User: What chemical problem does this site on the DUF4258 domain-containing protein from Clostridia pose for a minibinder?

Target: MNNEFLKRLKQCLEDGKWRITNHAMKRCDERGIDISDIIEYLPKCEIIETYPKDSRRASCLVLVKDAKKRPIHVVCAFDSEEHTIIVTVYRPTERKWIDERTRRVFDE

Starting binder: QSEREREDMFLELEAMLRAMTRREARRFFRAFMEKIDPRKARILRELIRTASALELLAAVDALGLLSRLHSFADKYPGADFPPAQ

Here is the predicted structure of the unmutated complex.
């Protein structure tokens, strides 16, 4: 499952079949995240969570390290044809994450 | 194109809701319900006790309110959406 997502993601990126939503672009600007770092390092990402089919599109949360090895979380989805969609980007916070890949669990 | 924009809005809201705790998501939806037609708000209020955040999102979409929810999220300070400029 995770290996399939990574292969698909890497193939999309190699083929230039990717796009970034206006929302994700705005997030990069607001959070000091360089888009070129996302595109450059996304092929070397680690999948943190997969979201198979409780929505219209399969999607995943991936961990990307920027040039200074700082963690970035990226939500990626695939459209119906062949493009990976970069849906949003953010840096994990200690409020919601124990470390760069482990989500805190809240029983509420 | 309009379909693409709608799909992007759904994906963006989905990602935002996945980043929230259950309590944060409920507060977010309750705040949204204050801003919409009372009859539609009642439907969502009946769902909020039992539905997940993603089920509520699907209900909002079914009620024709997806664009309204997306715009609301842009202005909501705890949604990790940018504030309105």
């Amino acid at each position: 499952m995770n290996n399939e997502f990574l292969k698909r993601l890497k193939q999309c990126l190699e083929d230039g079949k990717w796009r970034i939503t206006n929302h994700a672009m705005k997030r990069c600007d607001e959070r000091g995240i360089d888009i070129s770092d996302i595109i450059e390092y996304l092929p070397k990402c680690e999948i943190i969570e997969t979201y198979p089919k409780d929505s219209r599109r399969a999607s995943c949360l991936v961990l990307v390290k920027d040039a200074k090895k700082r963690p970035i979380h990226v939500v990626c989805a695939f459209d119906s044809e062949e493009h990976t969609i970069i849906v949003t980007v953010y840096r994990p916070t200690e409020r919601k994450w124990i470390d760069e890949r482990t989500r805190r669990v809240f029983d509420e | 194109q309009s379909e693409r924009e709608r799909e992007d809005m759904f994906l963006e809201l989905e990602a935002m809701l996945r980043a929230m705790t259950r309590r944060e998501a409920r507060r977010f939806f309750r705040a949204f319900m204050e801003k919409i037609d009372p009859r539609k708000a009642r439907i969502l209020r009946e769902l909020i006790r039992t539905a997940s955040a993603l089920e509520l999102l699907a209900a909002v979409d079914a009620l024709g309110l997806l664009s309204r929810l997306h715009s609301f999220a842009d202005k909501y300070p705890g949604a990790d959406f940018p504030p309105a400029q």

Advisor: The site mixes arginines and lysines with aromatic and aliphatic side chains, so a binder must accommodate both charge and nonpolar surface. All structures and binding effects here come from a predictive model, not from experiments. Edits are always the binder's, and the residues they contact are the target's. Each step is compared with the parent sequence, the best design so far.

User: What do E12D and A15E do?

Advisor: In the binder's first helix, Glu12 hydrogen-bonds to Thr21 and rests on His23, while Ala15 sits against Val75. The pair is predicted to be deleterious. No reliable pose emerges, though placing a charge against valine is plausibly costly.

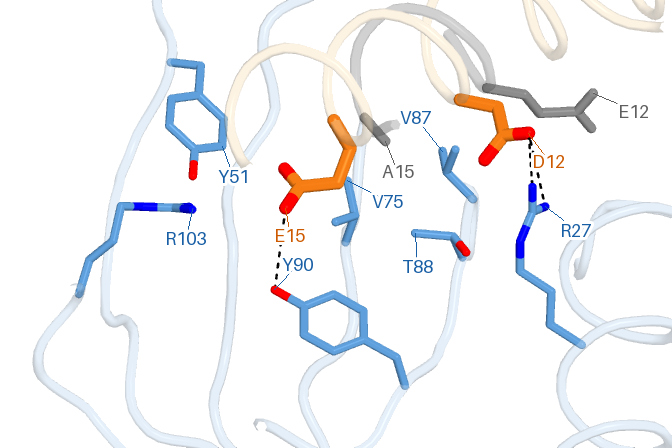
E12D and A15E near target Val75 and Val87, with old side chains gray, new ones orange and target residues blue. The close-ups each come from a single predicted structure, whose polar contacts are dashed; a bond that most other predictions lack is treated as absent in the text.

User: And E24D with D80E?

Advisor: Glu24, in helix 2, pairs with Arg95 and Lys96; loop residue Asp80 binds Arg27 and Arg31. Predicted affinity falls. Asp24 has no stable partner and Glu80 only grazes those arginines, suggesting that length matters alongside charge.

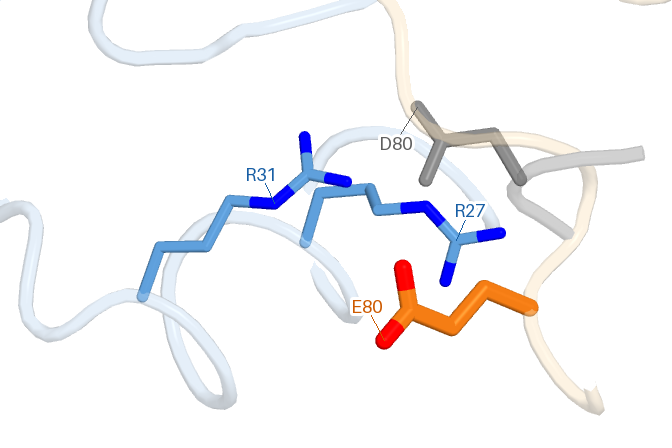
D80E with target Arg27 and Arg31.

User: What about E14Y, T21V and A79E?

Advisor: Glu14 hydrogen-bonds to Ser55; in the loops, Thr21 leans on Phe106 and Ala79 brushes Arg27. This design ranks lower. The pose shifts, Val21 keeps Phe106, and Tyr14 and Glu79 make only glancing contacts. The rearrangement may cost more than they offer.

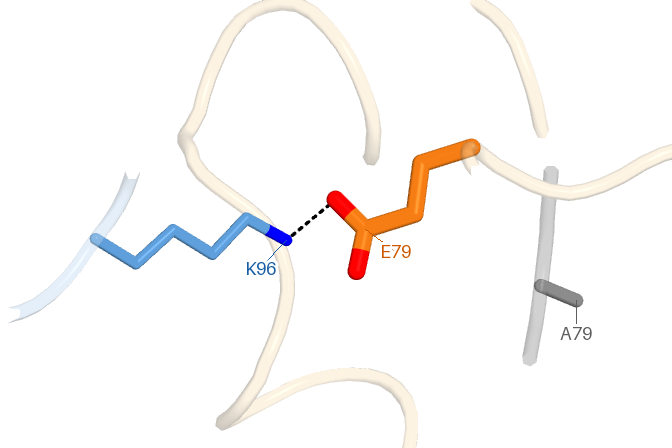
A79E with target Lys96.

User: Suppose the tail takes F81D and P83F?

Advisor: Phe81 lies against His23, and Pro83 has no lasting contact. Predicted affinity rises, so both edits enter the parent sequence. Phe83 takes over His23, while Asp81 skims Arg31. The ring may fit better from here, with an acid suiting the basic surroundings.

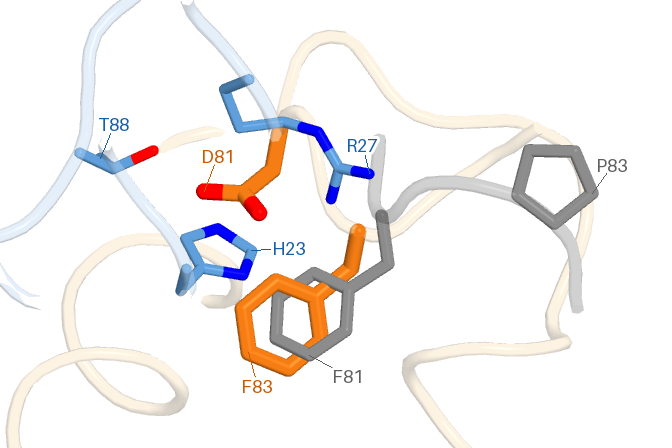
F81D and P83F with target His23, Arg27 and Thr88.

User: Next, E14K and R18H?

Advisor: Glu14 now lacks a steady partner, and Arg18, a helical turn away, rests on Tyr51. The design is predicted to bind more tightly, and both edits carry forward. His18 keeps Tyr51. Lys14 lies along that ring, forms a salt bridge with Asp54 and hydrogen-bonds to the Pro52 and Arg57 backbone. This patch probably favors a long, positively tipped chain.

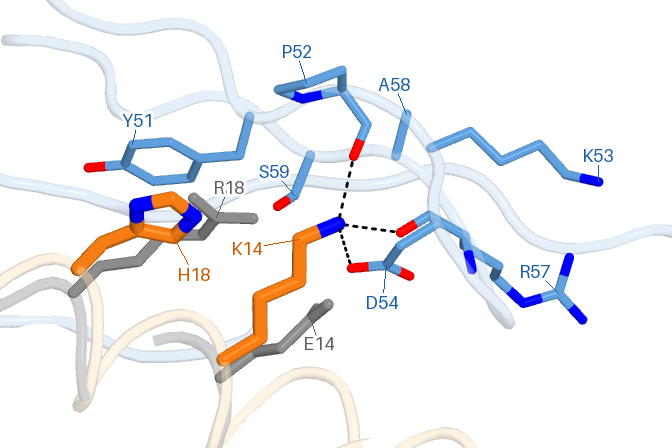
E14K and R18H with target Tyr51, Pro52, Asp54 and Arg57.

User: How do E7Q and E24Q fare?

Advisor: Glu7 forms salt bridges with Arg56 and Arg57, and Glu24 with Lys96. Predicted affinity is much lower. Gln7 merely rests on Arg57 and Gln24 disengages. Glutamine preserves size, so lost charge is the likely cause.

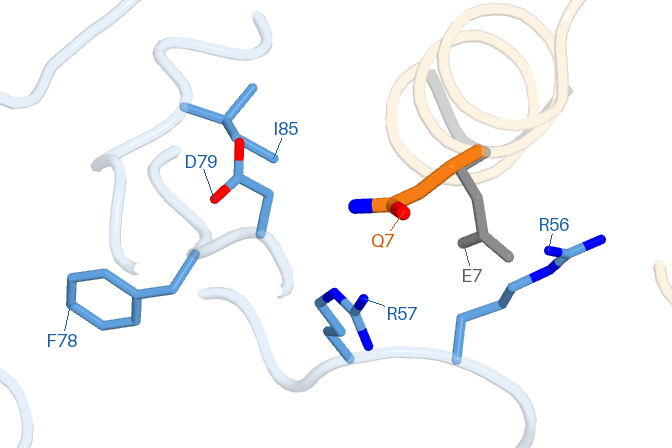
E7Q with target Arg56 and Arg57.

User: What of E12M, K14N and D74L?

Advisor: Glu12 contacts Thr21, His23 and Val87; Lys14 holds the Tyr51 patch; Asp74, in helix 5, pairs with Lys26 and Arg27. The design is predicted to bind more weakly. The pose moves, Met12 retains only His23, and Asn14 and Leu74 hardly reach the target. Losing their salt bridges probably contributes.

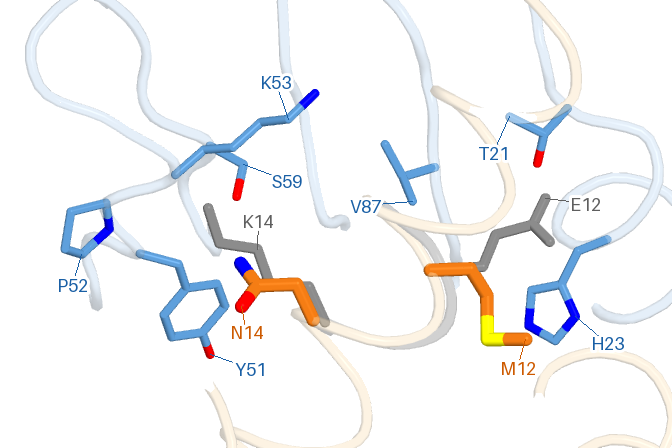
K14N and E12M with target His23, Tyr51 and Pro52.

User: And E7S, R22W and E24Y?

Advisor: Glu7 and Glu24 hold their basic partners, while Arg22 grazes Glu108. Predicted affinity falls sharply. Ser7 hydrogen-bonds to Arg57, Trp22 remains peripheral and Tyr24 finds no steady contact. A hydrogen bond apparently cannot replace the lost charge pairs.

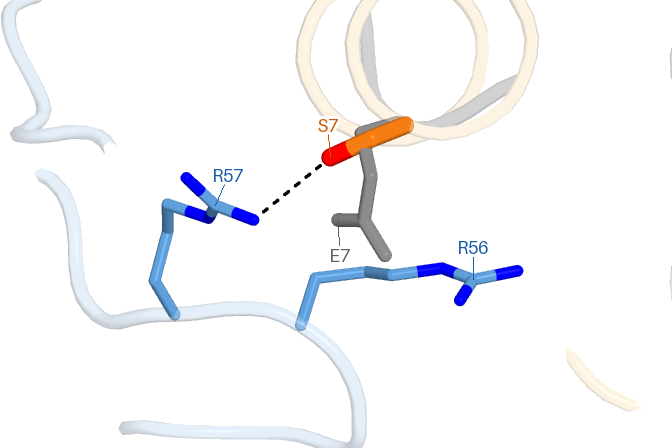
E7S with target Arg56 and Arg57.

User: What happens with E12S, L54I and D74E?

Advisor: Glu12 touches Thr21, His23 and Val87, Leu54 in helix 4 brushes target Asp54, and Asp74 binds Lys26 and Arg27. The combination is predicted to be beneficial and becomes the parent sequence. Ser12 keeps His23, Ile54 settles against Asp54, and Glu74 retains Arg27. Binder His70 gains a hydrogen bond to His23, and binder Asp80 pairs with Lys96. Small, neutral serine may leave room around His23, but no edit is isolated.

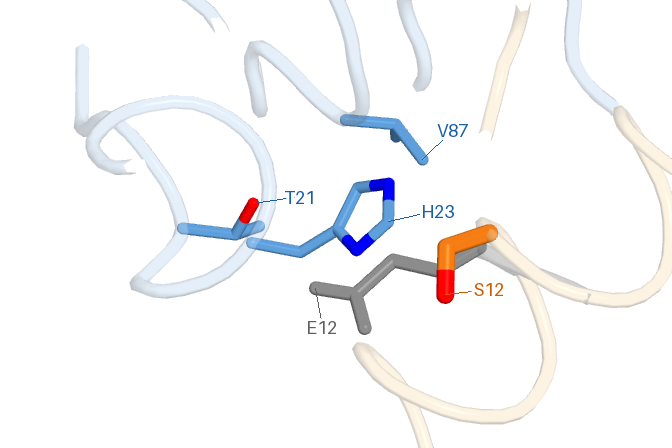
E12S with target Thr21, His23 and Val87.

User: How about A19D, R39D and R42A?

Advisor: Ala19 just reaches Arg103; Arg39 and Arg42, in helix 3, have no stable target contact. The set is predicted to be neutral and is not kept. Asp19 pairs with Arg103 and makes a backbone hydrogen bond to Lys96, while the other positions stay unengaged. Binder His70 and Glu74 lose their partners, perhaps cancelling the gain.

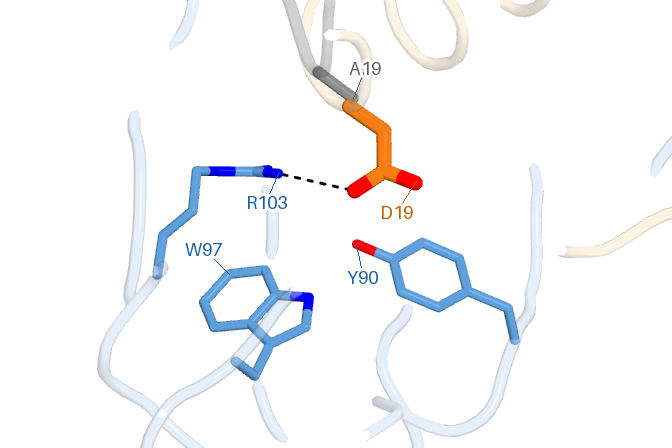
A19D with target Tyr90, Trp97 and Arg103.

User: What do R4W and P82Q change?

Advisor: Arg4 lies against Arg19 despite their like charges. Pro82 rests on Tyr90 and makes backbone hydrogen bonds to His23 and Thr88. The design ranks far lower. Trp4 scarcely meets Arg19, and Gln82 leaves Tyr90, bonding to His23 and Arg27. Either loss of packing could matter.

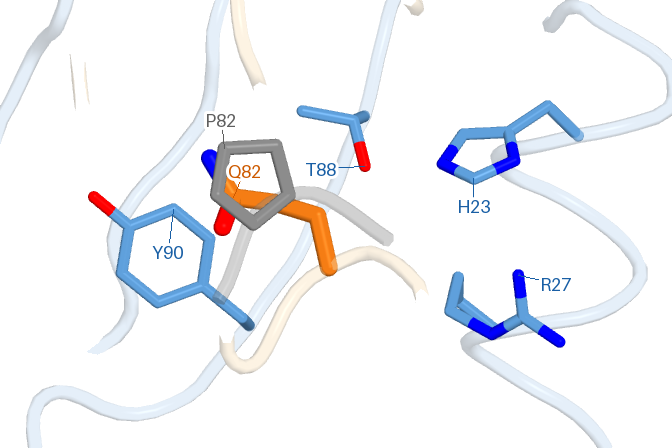
P82Q with target His23, Arg27, Thr88 and Tyr90.

User: And R4V with Q85Y?

Advisor: Arg4 leans on Arg19, and terminal Gln85 skims Glu30 and Arg31. Predicted affinity drops steeply. Tyr85 reaches Tyr90 and Lys96, but Val4 nearly loses Arg19, and the salt bridges from binder Glu74 and Asp80 disappear. The new packing seems insufficient compensation.

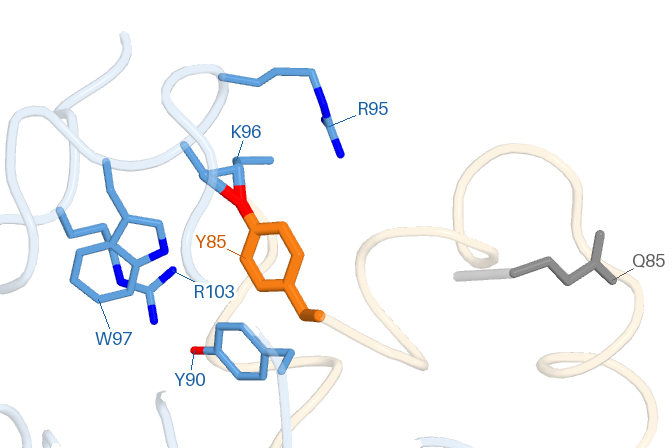
Q85Y with target Tyr90 and Lys96.

User: What about R4H and F83L?

Advisor: Arg4 contacts Arg19, and Phe83 covers His23. The pair is predicted to be strongly deleterious. Leu83 keeps His23, whereas His4 only brushes Arg19. Arginines can stack their flat ends despite repulsion, which may explain why these Arg4 replacements fare poorly, though each has a companion edit.

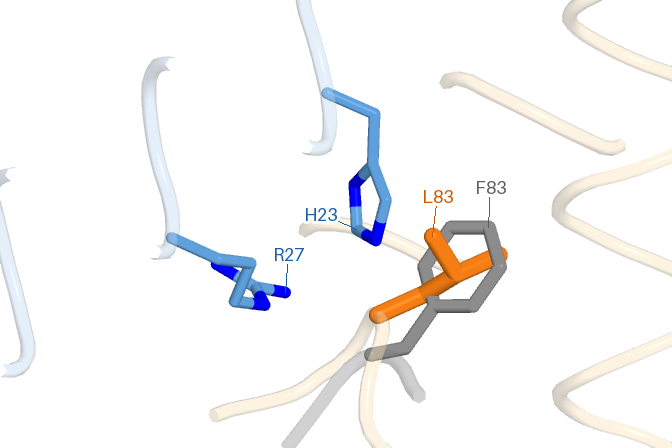
F83L with target His23 and Arg27.

User: How do L11M and D61S compare?

Advisor: Leu11 nestles against Arg57 and Val87, and Asp61, in helix 4, pairs with Arg56. The design is predicted to bind much more weakly. Met11 keeps its neighbors and adds Ile85, but Ser61 barely reaches Arg56, which also loses binder Glu3. Disrupting the acids around Arg56 is a plausible cause.

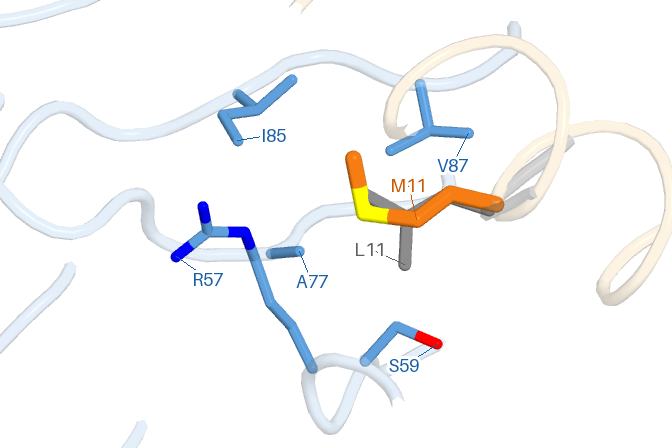
L11M with target Arg57, Ile85 and Val87.

User: Suppose the edits are E7W and H18I?

Advisor: Glu7 binds Arg56 and Arg57, including the latter's backbone, and His18 rests on Tyr51. Predicted affinity is far lower. Ile18 keeps Tyr51, while Trp7 lies against Arg57 and Asp79 without salt bridges. As with glutamine and serine, the missing carboxylate probably matters.

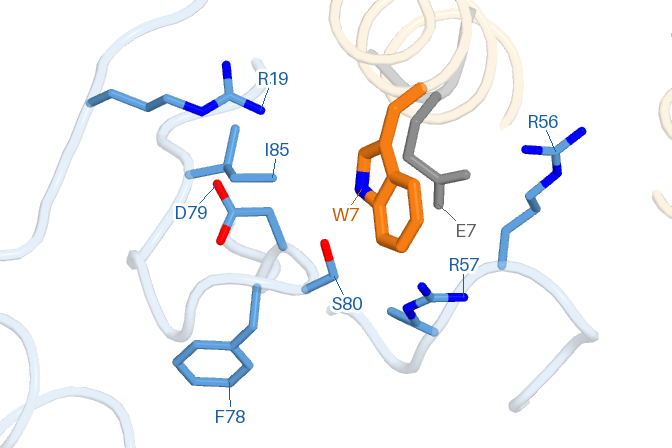
E7W with target Arg56, Arg57 and Asp79.

User: And F10Y with P82A?

Advisor: Phe10 leans on Arg56; Pro82 contacts His23, Thr88 and Tyr90. Predicted affinity is essentially unchanged, so the parent sequence stays. Tyr10 adds hydrogen bonds to Asp54 and Ser55, and Ala82 preserves proline's contacts, suggesting a compact residue suffices. Binder His70 loses His23, possibly offsetting the additions.

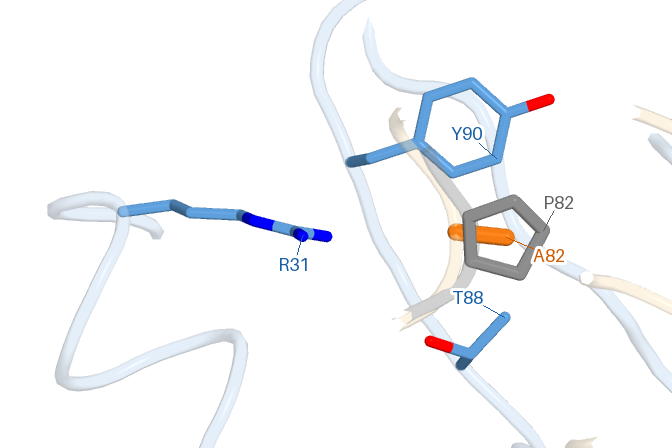
P82A with target Arg31, Thr88 and Tyr90.

User: What do E3D and A19Q do?

Advisor: Glu3 pairs with Arg56, and Ala19 grazes Arg103. This design ranks much lower. Gln19 hydrogen-bonds to Tyr90, Lys96 and Arg103, but Asp3 disengages and binder Glu7 loosens against Arg57. Aspartate may be too short, although glutamine could also disturb the helix's seating.

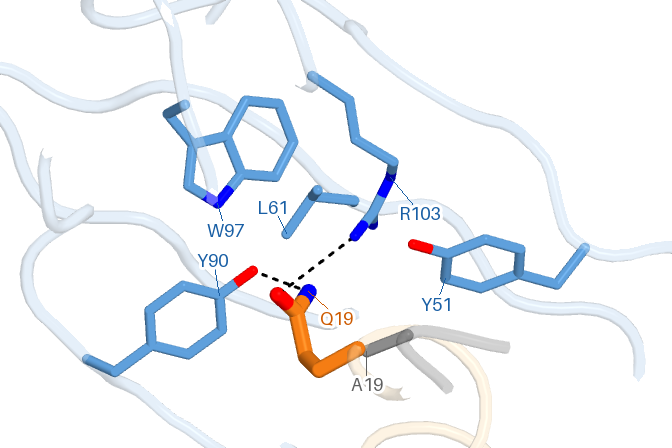
A19Q with target Tyr90, Trp97 and Arg103.

User: What about A19D, A25S and R39D?

Advisor: Ala19 brushes Arg103, while Ala25 and Arg39 have no steady partners. The design ranks about level, leaving the parent sequence unchanged. Asp19 again binds Arg103 and Lys96, Ser25 and Asp39 stay unengaged, and binder His70 and Glu74 again lose contact. This looks like a repeat of the earlier trade.

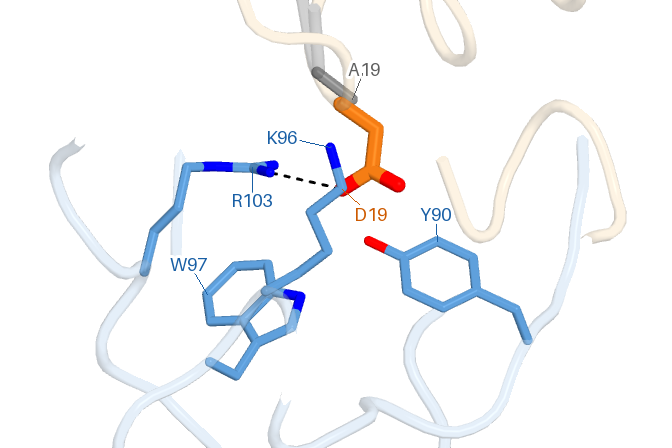
A19D with target Tyr90, Lys96 and Arg103.

User: Which design is best overall?

Advisor: The one carrying E12S, K14 from E14K, R18H, L54I, D74E, F81D and P83F. It ranks far above the start, with a confidently predicted interface.

Final binder: QSEREREDMFLSLKAMLHAMTRREARRFFRAFMEKIDPRKARILRELIRTASAIELLAAVDALGLLSRLHSFAEKYPGADDPFAQ

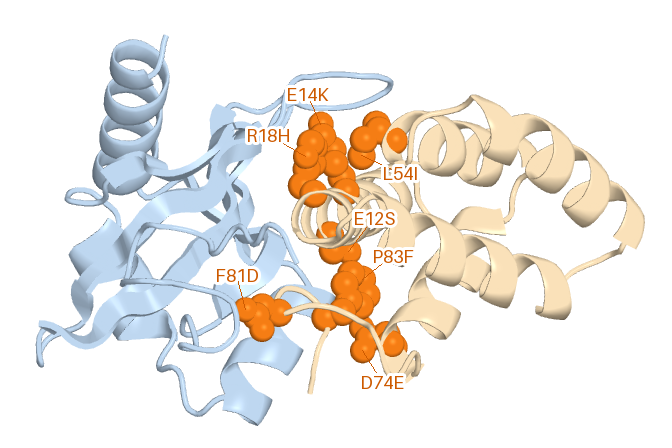
The final complex, with the target pale blue, the binder pale orange and side chains differing from the start as orange spheres.

User: So what does this target want?

Advisor: The predictions favor acids of the right reach: binder Glu3, Glu7 and Asp61 around target Arg56 and Arg57, Glu24 and Asp80 at Lys96, and Glu74 at Arg27. Positive side chains suit particular spots, with binder Lys14 at Tyr51 and Asp54, and Arg4 against Arg19.

They also favor nonpolar Leu11 and Ala15 against target Val87 and Val75, His18 on Tyr51, a compact residue at binder position 82 against Tyr90, and Ser12, His70 and Phe83 around target His23.

Because edits come in groups, individual roles remain inferences. The predictions argue against neutralizing or shortening the paired acids, replacing binder Arg4, placing charge at binder position 15, or adding contacts at the expense of established ones.